Designing a minibinder against TsaE

The starting design is a 92-residue minibinder that lays its first strand along a strand of the target, TsaE, a tRNA threonylcarbamoyladenosine biosynthesis protein from Bacteroidota. All structures and outcomes here are computed, and none has been measured.

Target: MAADNEIIVQSVLALDEVASRILNTYPDSRVFAFHGSMGAGKTTLIKSLCKQLGVDATVSSPTFTIINEYVAEDGIYIYHFDFYRLKSAREAFDTGAADYLSGGGYCFIEWPEVAPEILPDGTIHISILPGSGESERLILIGHSIAASAD

Starting design: SEEEDEKEVLVPFVLLIKKENGEGLTPLVIQLRKKGEKYYLKIEKEGEEEEEVTFEEFLEKLREELKKAMPGFNDELFEKVKSILKEMLENQ

Predicted complex (target, then binder):
Amino acid sequence: MAADNEIIVQSVLALDEVASRILNTYPDSRVFAFHGSMGAGKTTLIKSLCKQLGVDATVSSPTFTIINEYVAEDGIYIYHFDFYRLKSAREAFDTGAADYLSGGGYCFIEWPEVAPEILPDGTIHISILPGSGESERLILIGHSIAASAD
Amino acid sequence: SEEEDEKEVLVPFVLLIKKENGEGLTPLVIQLRKKGEKYYLKIEKEGEEEEEVTFEEFLEKLREELKKAMPGFNDELFEKVKSILKEMLENQ
């Protein structure tokens, strides 16, 4: 899916617009969970988000480290999680991820389905689905709208 | 005092990223906004105004717009979209 260079380039340009829209729509949100199959474009969108936040470093999925850390232009920490290789929610907690999720930096989480319990209230969920064509994608973005009792 | 139903919550919206057929990518942005117990649908094209809808009306209009934007769109894909939207709207 990501092997089509022409499609990826055009998707990256559109993904920059999507990333900007996400950050402007949810300016107070820090935790974003990315759902989608292997190769759906999760990491590419995360690269765009990091770019919008001022990260100049190469962003890649943290396959072995589980958590990659970046520092944005204004000193904001950005944590990129990939839960794909974890065997259980317990392992996600054992990585110390909960401390990162509550720490005030940005958290971008791939494969959140491994440990949904670790996600705080107010997490923005981003689902990437294939469209009808090879290069088309549907991106669904939102969060729980369950009202607080207050 | 009673909870203020005036809080505005941006509910799931849909973006389509399409391969250029010689012209470039054209995103389709569909937003659902909840304010109190009411839902407002906005399709961001040519300055569309918000429309008050029920959730079911939103789903029907979303289906129509996706079918127009993607000729190969089918009911199976829409069921996946509906399932995701419902999960996003439910506190899990």

Binder Phe13, Leu15 and Ile17 form backbone hydrogen bonds with target Ile141, Ile139 and Arg137, respectively. The binder's second strand rests on the target helix bearing Ala14, Glu17 and Arg21, while its third helix covers target Leu129, Leu138 and Leu140. Each round makes replacements in the binder and is compared with the template, the best design so far.

1. What does L10A/L15Q/L77R do? Leu10 grazes target Thr25, Tyr26 and His143. Leu15, in the paired strand, packs against target Val18 and Ile141, and Leu77, in the third helix, against target Leu138. Prediction: the variant ranks worse and has no reliable pose. Polar side chains probably suit these hydrophobic contacts poorly, though no single replacement can be blamed.

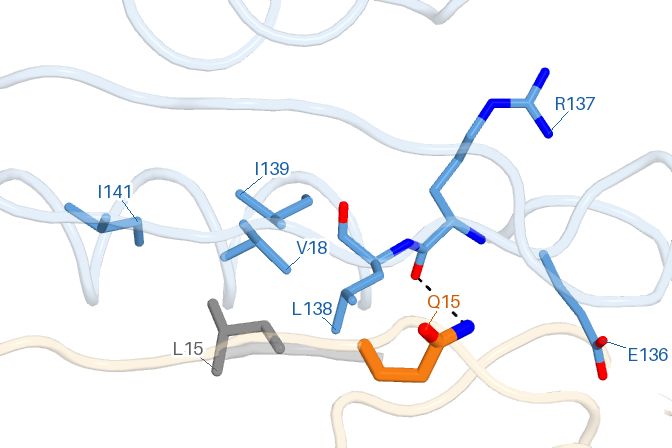
L15Q near target Val18, Ile139 and Ile141, with the old side chain gray, the new one orange and target residues blue. These views use one predicted model apiece and draw its polar contacts as dashes; a bond that most other predictions lack is treated as absent in the text.

2. How does M70P/I84V fare? Met70, in a loop, touches target Gly131, Glu136 and Leu138, while Ile84, in the third helix, meets target Ser127, Leu129 and Leu140. Prediction: it underperforms in silico, without a dependable placement. Both side chains become shorter and proline restricts the loop, so either may loosen the packing.

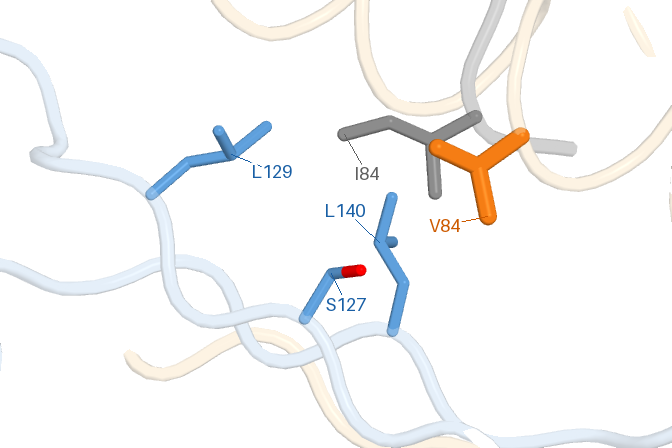
I84V, laid onto the template's pose, with target Ser127, Leu129 and Leu140.

3. What follows from L16E/L25I/E44M? Leu16, in the first strand, lies on target Leu138. Leu25, in the second, lies on target Ser11 and Ala14, and the loop residue Glu44 forms a salt bridge with target Arg21. Prediction: the combination is deleterious, and its position on the target is uncertain. Placing a charge against leucine and removing the salt bridge are both plausible causes.

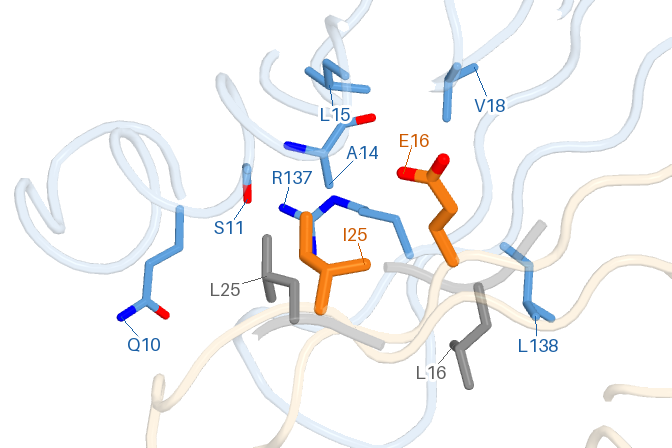
L16E and L25I, laid onto the template's pose, near target Ser11, Ala14 and Leu138.

4. What about V14N alone? Val14, in the first strand, packs against target Leu140. Prediction: this replacement is damaging, and no convincing pose emerges. Asparagine is polar and less suited to a strand than valine, so it probably weakens both packing and strand pairing.

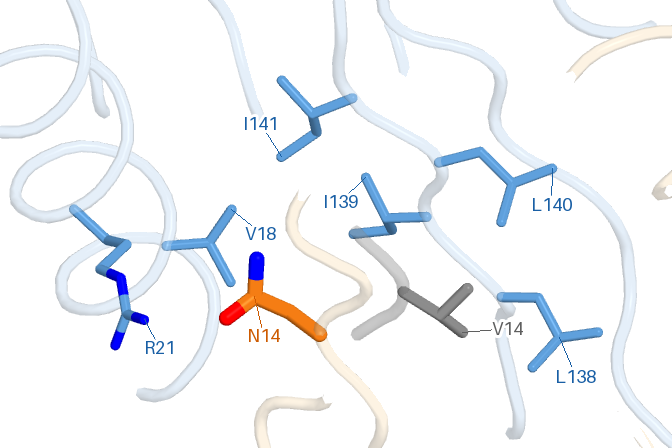
V14N, laid onto the template's pose, near target Ile139, Leu140 and Ile141.

5. Does reversing a charge with E20R matter? Glu20 sits in a loop with no lasting target contact. Prediction: the change is neutral, and the template stays. Arginine finds no steady partner either, which likely explains why the charge matters so little.

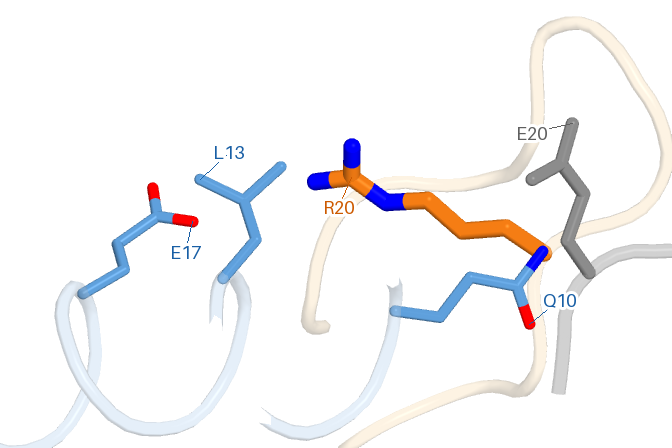
E20R with target Gln10, Leu13 and Glu17.

6. What is the effect of E3D? Glu3 belongs to the first helix, away from the interface. Prediction: it is tolerated without improving on the template. Aspartate keeps the charge and also stays clear of the target. Binder Val14 loses its contact with target Leu140, with no evident cost.

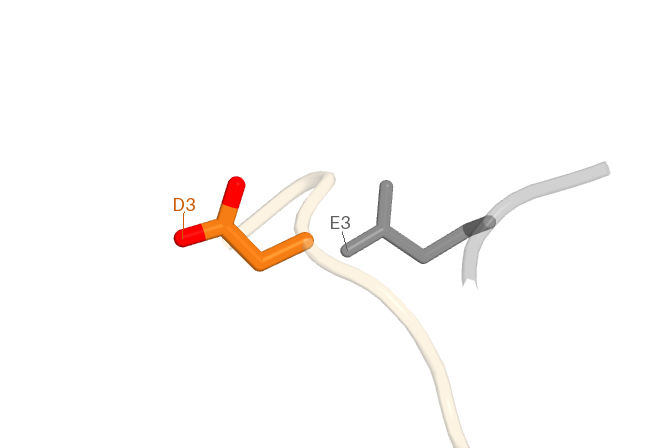
E3D, with the old binder laid onto the new pose and no target residue close enough to draw.

7. How does P27I compare? Pro27, in the second strand, rests against target Glu17. Prediction: the variant outperforms the template by a wide margin in silico and takes its place. Ile27 keeps the contact with target Glu17 and adds target Ala14. The branched side chain probably fills the space against the helix better, and it also restores a backbone NH that may steady the binder's sheet.

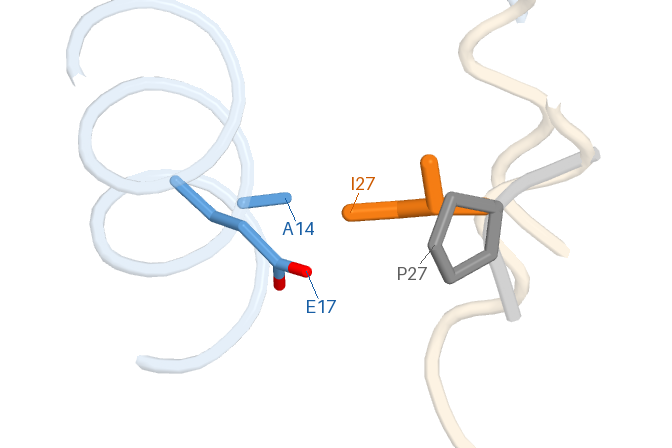
P27I beside target Ala14 and Glu17.

8. What happens with L10M/L66Y? Leu10, in the first strand, only brushes target His143, and Leu66, in the second helix, only brushes target Leu138. Prediction: the pair is strongly deleterious, leaving no trustworthy pose. Such faint contacts do not explain the result, although tyrosine's bulk might disturb the binder's own packing.

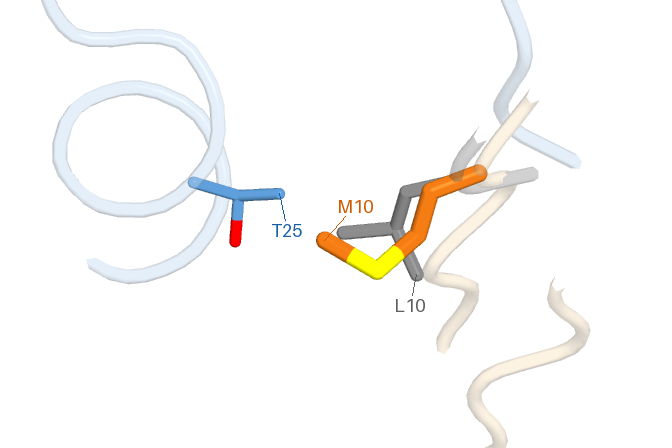
L10M, laid onto the template's pose, near target Thr25.

9. Where does M70E/L77Y land? Met70 and Leu77 both touch target Gly131 and Leu138, and Met70 also reaches target Glu136. Prediction: it ranks far worse. Glu70 meets target Ser132 and hydrogen-bonds to its backbone, but sits close to the like charge of target Glu136. Tyr77 only skims target Pro130, Gly131 and Leu138. Binder Val81 moves from target Leu140 to Leu138, and binder Ile84 leaves target Ser127. Repulsion and looser packing probably outweigh the new bond.

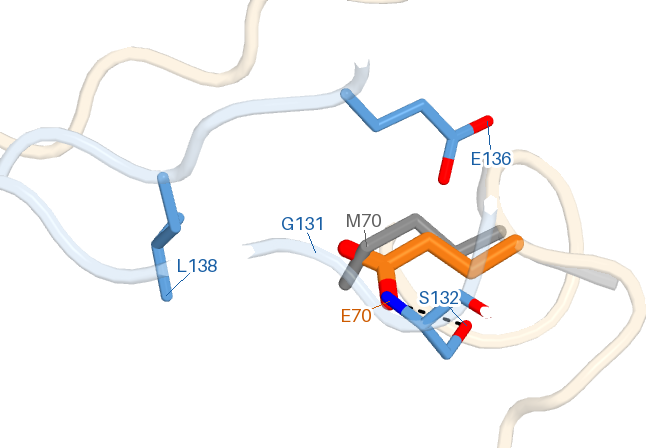
M70E among target Gly131, Ser132, Glu136 and Leu138.

10. What does L25I do by itself? Leu25 now packs against target Gln10 and Ala14. Prediction: the replacement is neutral and is not kept. Ile25 retains only target Ala14, while binder Lys18 picks up target Glu136. Either isomer seems adequate here, hinting that the other replacements caused the loss in round 3, though the template differed.

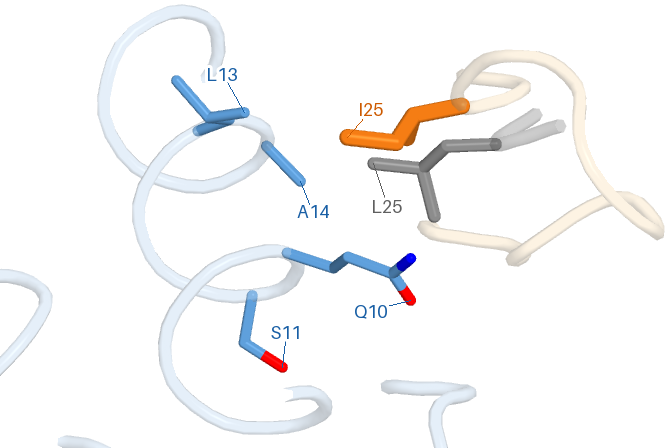
L25I near target Gln10, Ser11 and Ala14.

11. What comes of E4D/P71Q? Glu4, in the first helix, has no steady target contact, and the loop residue Pro71 lightly touches target Ser132 and Glu136. Prediction: the variant ranks about level, so the template stands. Asp4 stays clear of the target, while Gln71 gains a backbone hydrogen bond to target Glu136. Binder Ile17, Leu25 and Leu66 add contacts, but binder Met70 and Leu77 lose some, so the changes may cancel.

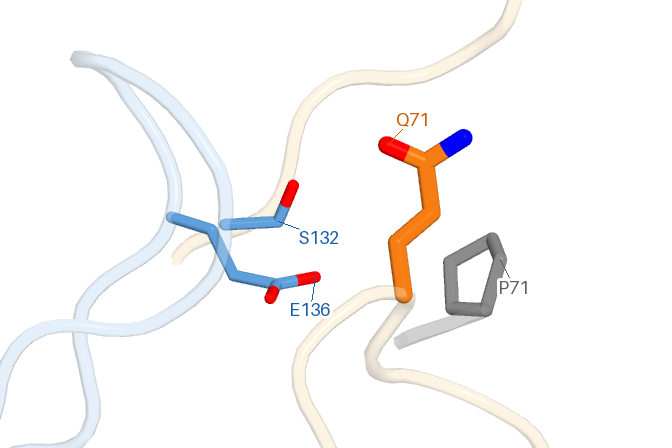
P71Q beside target Ser132 and Glu136.

12. How does K18R/I27G perform? Lys18, in the first strand, grazes target Glu136, and Ile27 lies on target Ala14 and Glu17. Prediction: it underperforms in silico. The pose shifts, and neither new residue holds a steady target contact. Binder Leu25 leaves target Gln10, while binder Val9 gains target Ile145. Losing the isoleucine side chain is the likelier cause, given round 7, but K18R may contribute.

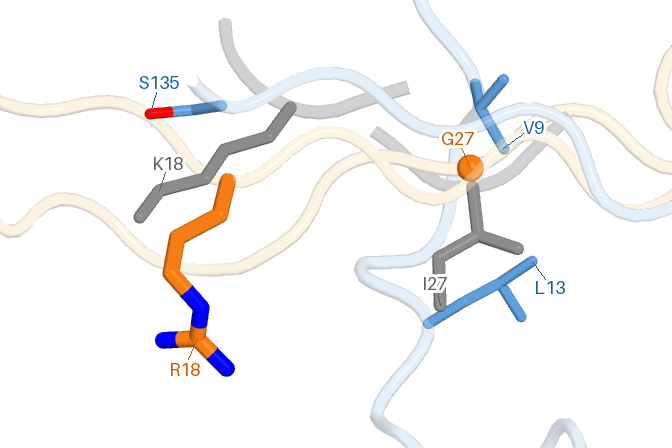
K18R and I27G, with the old binder laid onto the new pose, shown with target Val9, Leu13 and Ser135.

13. What does I17H bring? In this template, Ile17 of the first strand makes only slight contact with target Glu136 and Arg137. Prediction: it is severely damaging, and the binder cannot be placed with confidence. Those light contacts leave the result unexplained. A branched hydrophobic residue may be needed here to support the strand itself.

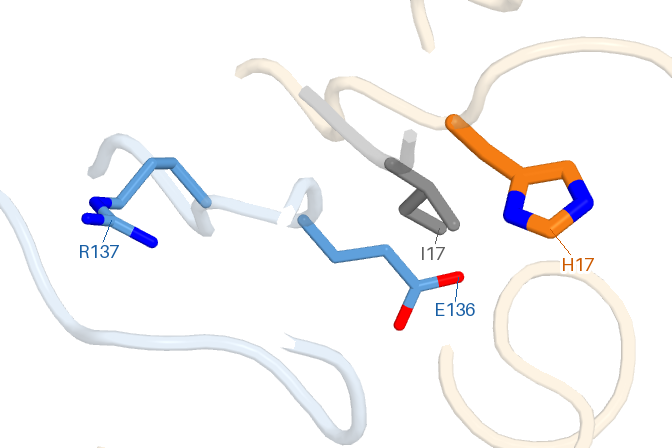
I17H, with target Glu136 and Arg137.

14. What is the outcome of P12E/V14I/G72N? In the first strand, Pro12 brushes target Ile141 and Gly142, and Val14 brushes target Ile139 and Leu140. Gly72, in a loop, has a backbone hydrogen bond to target Ser132. Prediction: the trio is highly advantageous and becomes the template. Glu12 forms a salt bridge with target Arg21 and pairs its backbone with target Ile141. Ile14 pairs with target Ile139 and packs on target Val18 and Ile141. Asn72 keeps the bond to target Ser132 and adds packing there. Elsewhere, binder Phe13 and Leu16 gain contacts while binder Leu25, Met70 and Leu77 each lose one. The strand pairing is offset by one residue from the starting design's. Replacing proline with a residue that can donate a backbone hydrogen bond may favor this arrangement, but the three contributions cannot be separated.

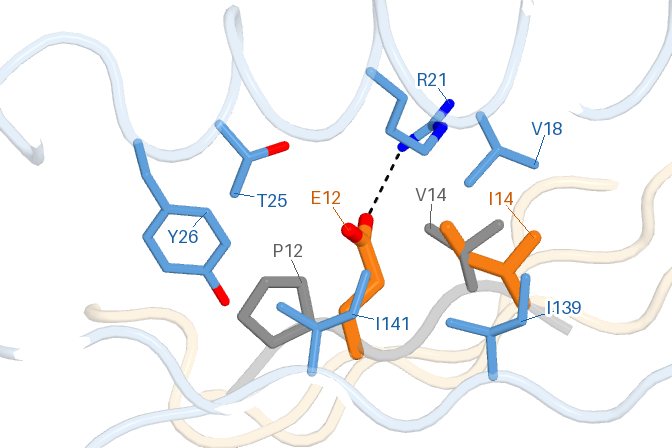
V14I and P12E near target Val18, Arg21, Ile139 and Ile141.

15. How does F13I/L16I fare? Phe13 covers target Leu138 and Leu140. Leu16, in the same strand, touches target Ala14, Leu15, Val18 and Arg137, pairing with the backbone of Arg137. Prediction: the pair is beneficial and is carried forward. Ile13 keeps only target Leu140, while Ile16 preserves all of leucine's contacts. Binder Val9, Leu25 and Ile27 gain target Thr25, Gln10 and Arg21, respectively. Binder Glu12 loses its salt bridge, and binder Lys18 and Gly24 lose backbone hydrogen bonds. The contacts give no clear explanation, but isoleucine's preference for strands may help.

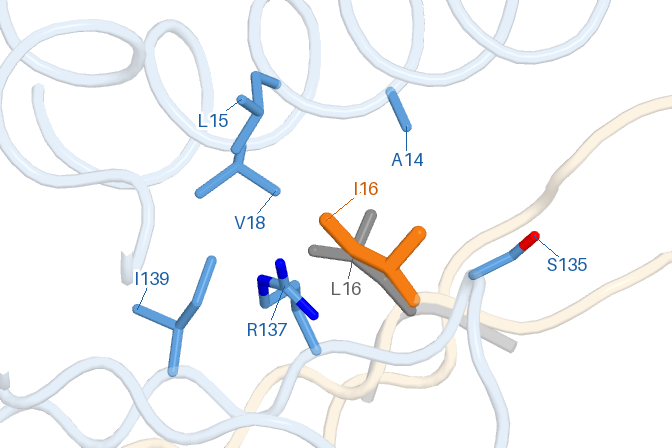
L16I among target Ala14, Leu15, Val18 and Arg137.

The best design overall carries P12E/F13I/V14I/L16I/P27I/G72N. It ranks far better than the start, and its interface is predicted with confidence.

Final design: SEEEDEKEVLVEIILIIKKENGEGLTILVIQLRKKGEKYYLKIEKEGEEEEEVTFEEFLEKLREELKKAMPNFNDELFEKVKSILKEMLENQ

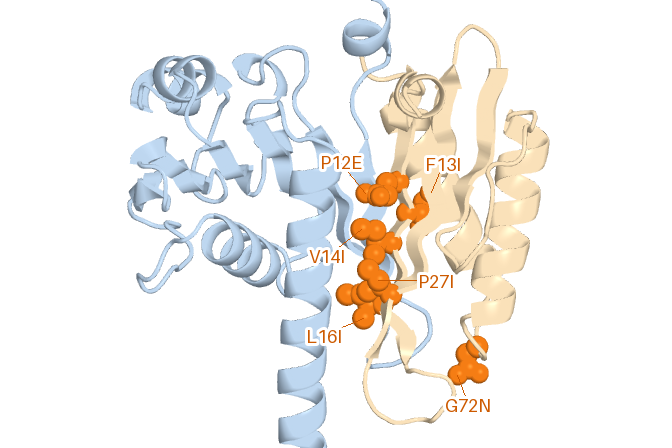
The final complex, with the target pale blue, the binder pale orange and side chains that differ from the start as orange spheres.

Against this target, the predictions favor a strand whose positions 12, 14 and 16 pair with the backbone of target Ile141, Ile139 and Arg137. Branched hydrophobic side chains suit that strand: isoleucine at binder positions 14 and 16 faces target Val18, and at 13 it covers target Leu140. Against the target helix, the predictions favor isoleucine at binder position 27 and accept leucine or isoleucine at 25, with binder Glu44 meeting target Arg21. Binder Met70, Leu77, Ile84 and Met88 supply hydrophobic cover along the stretch from target Glu136 to Gly142.

The predictions argue against asparagine at binder position 14, histidine at 17 and proline at 27. With less certainty, since these come from combined replacements, they disfavor proline at 12, glycine at 27, tyrosine at 66, an acid beside target Glu136, and charged or bulky polar groups against target Leu138.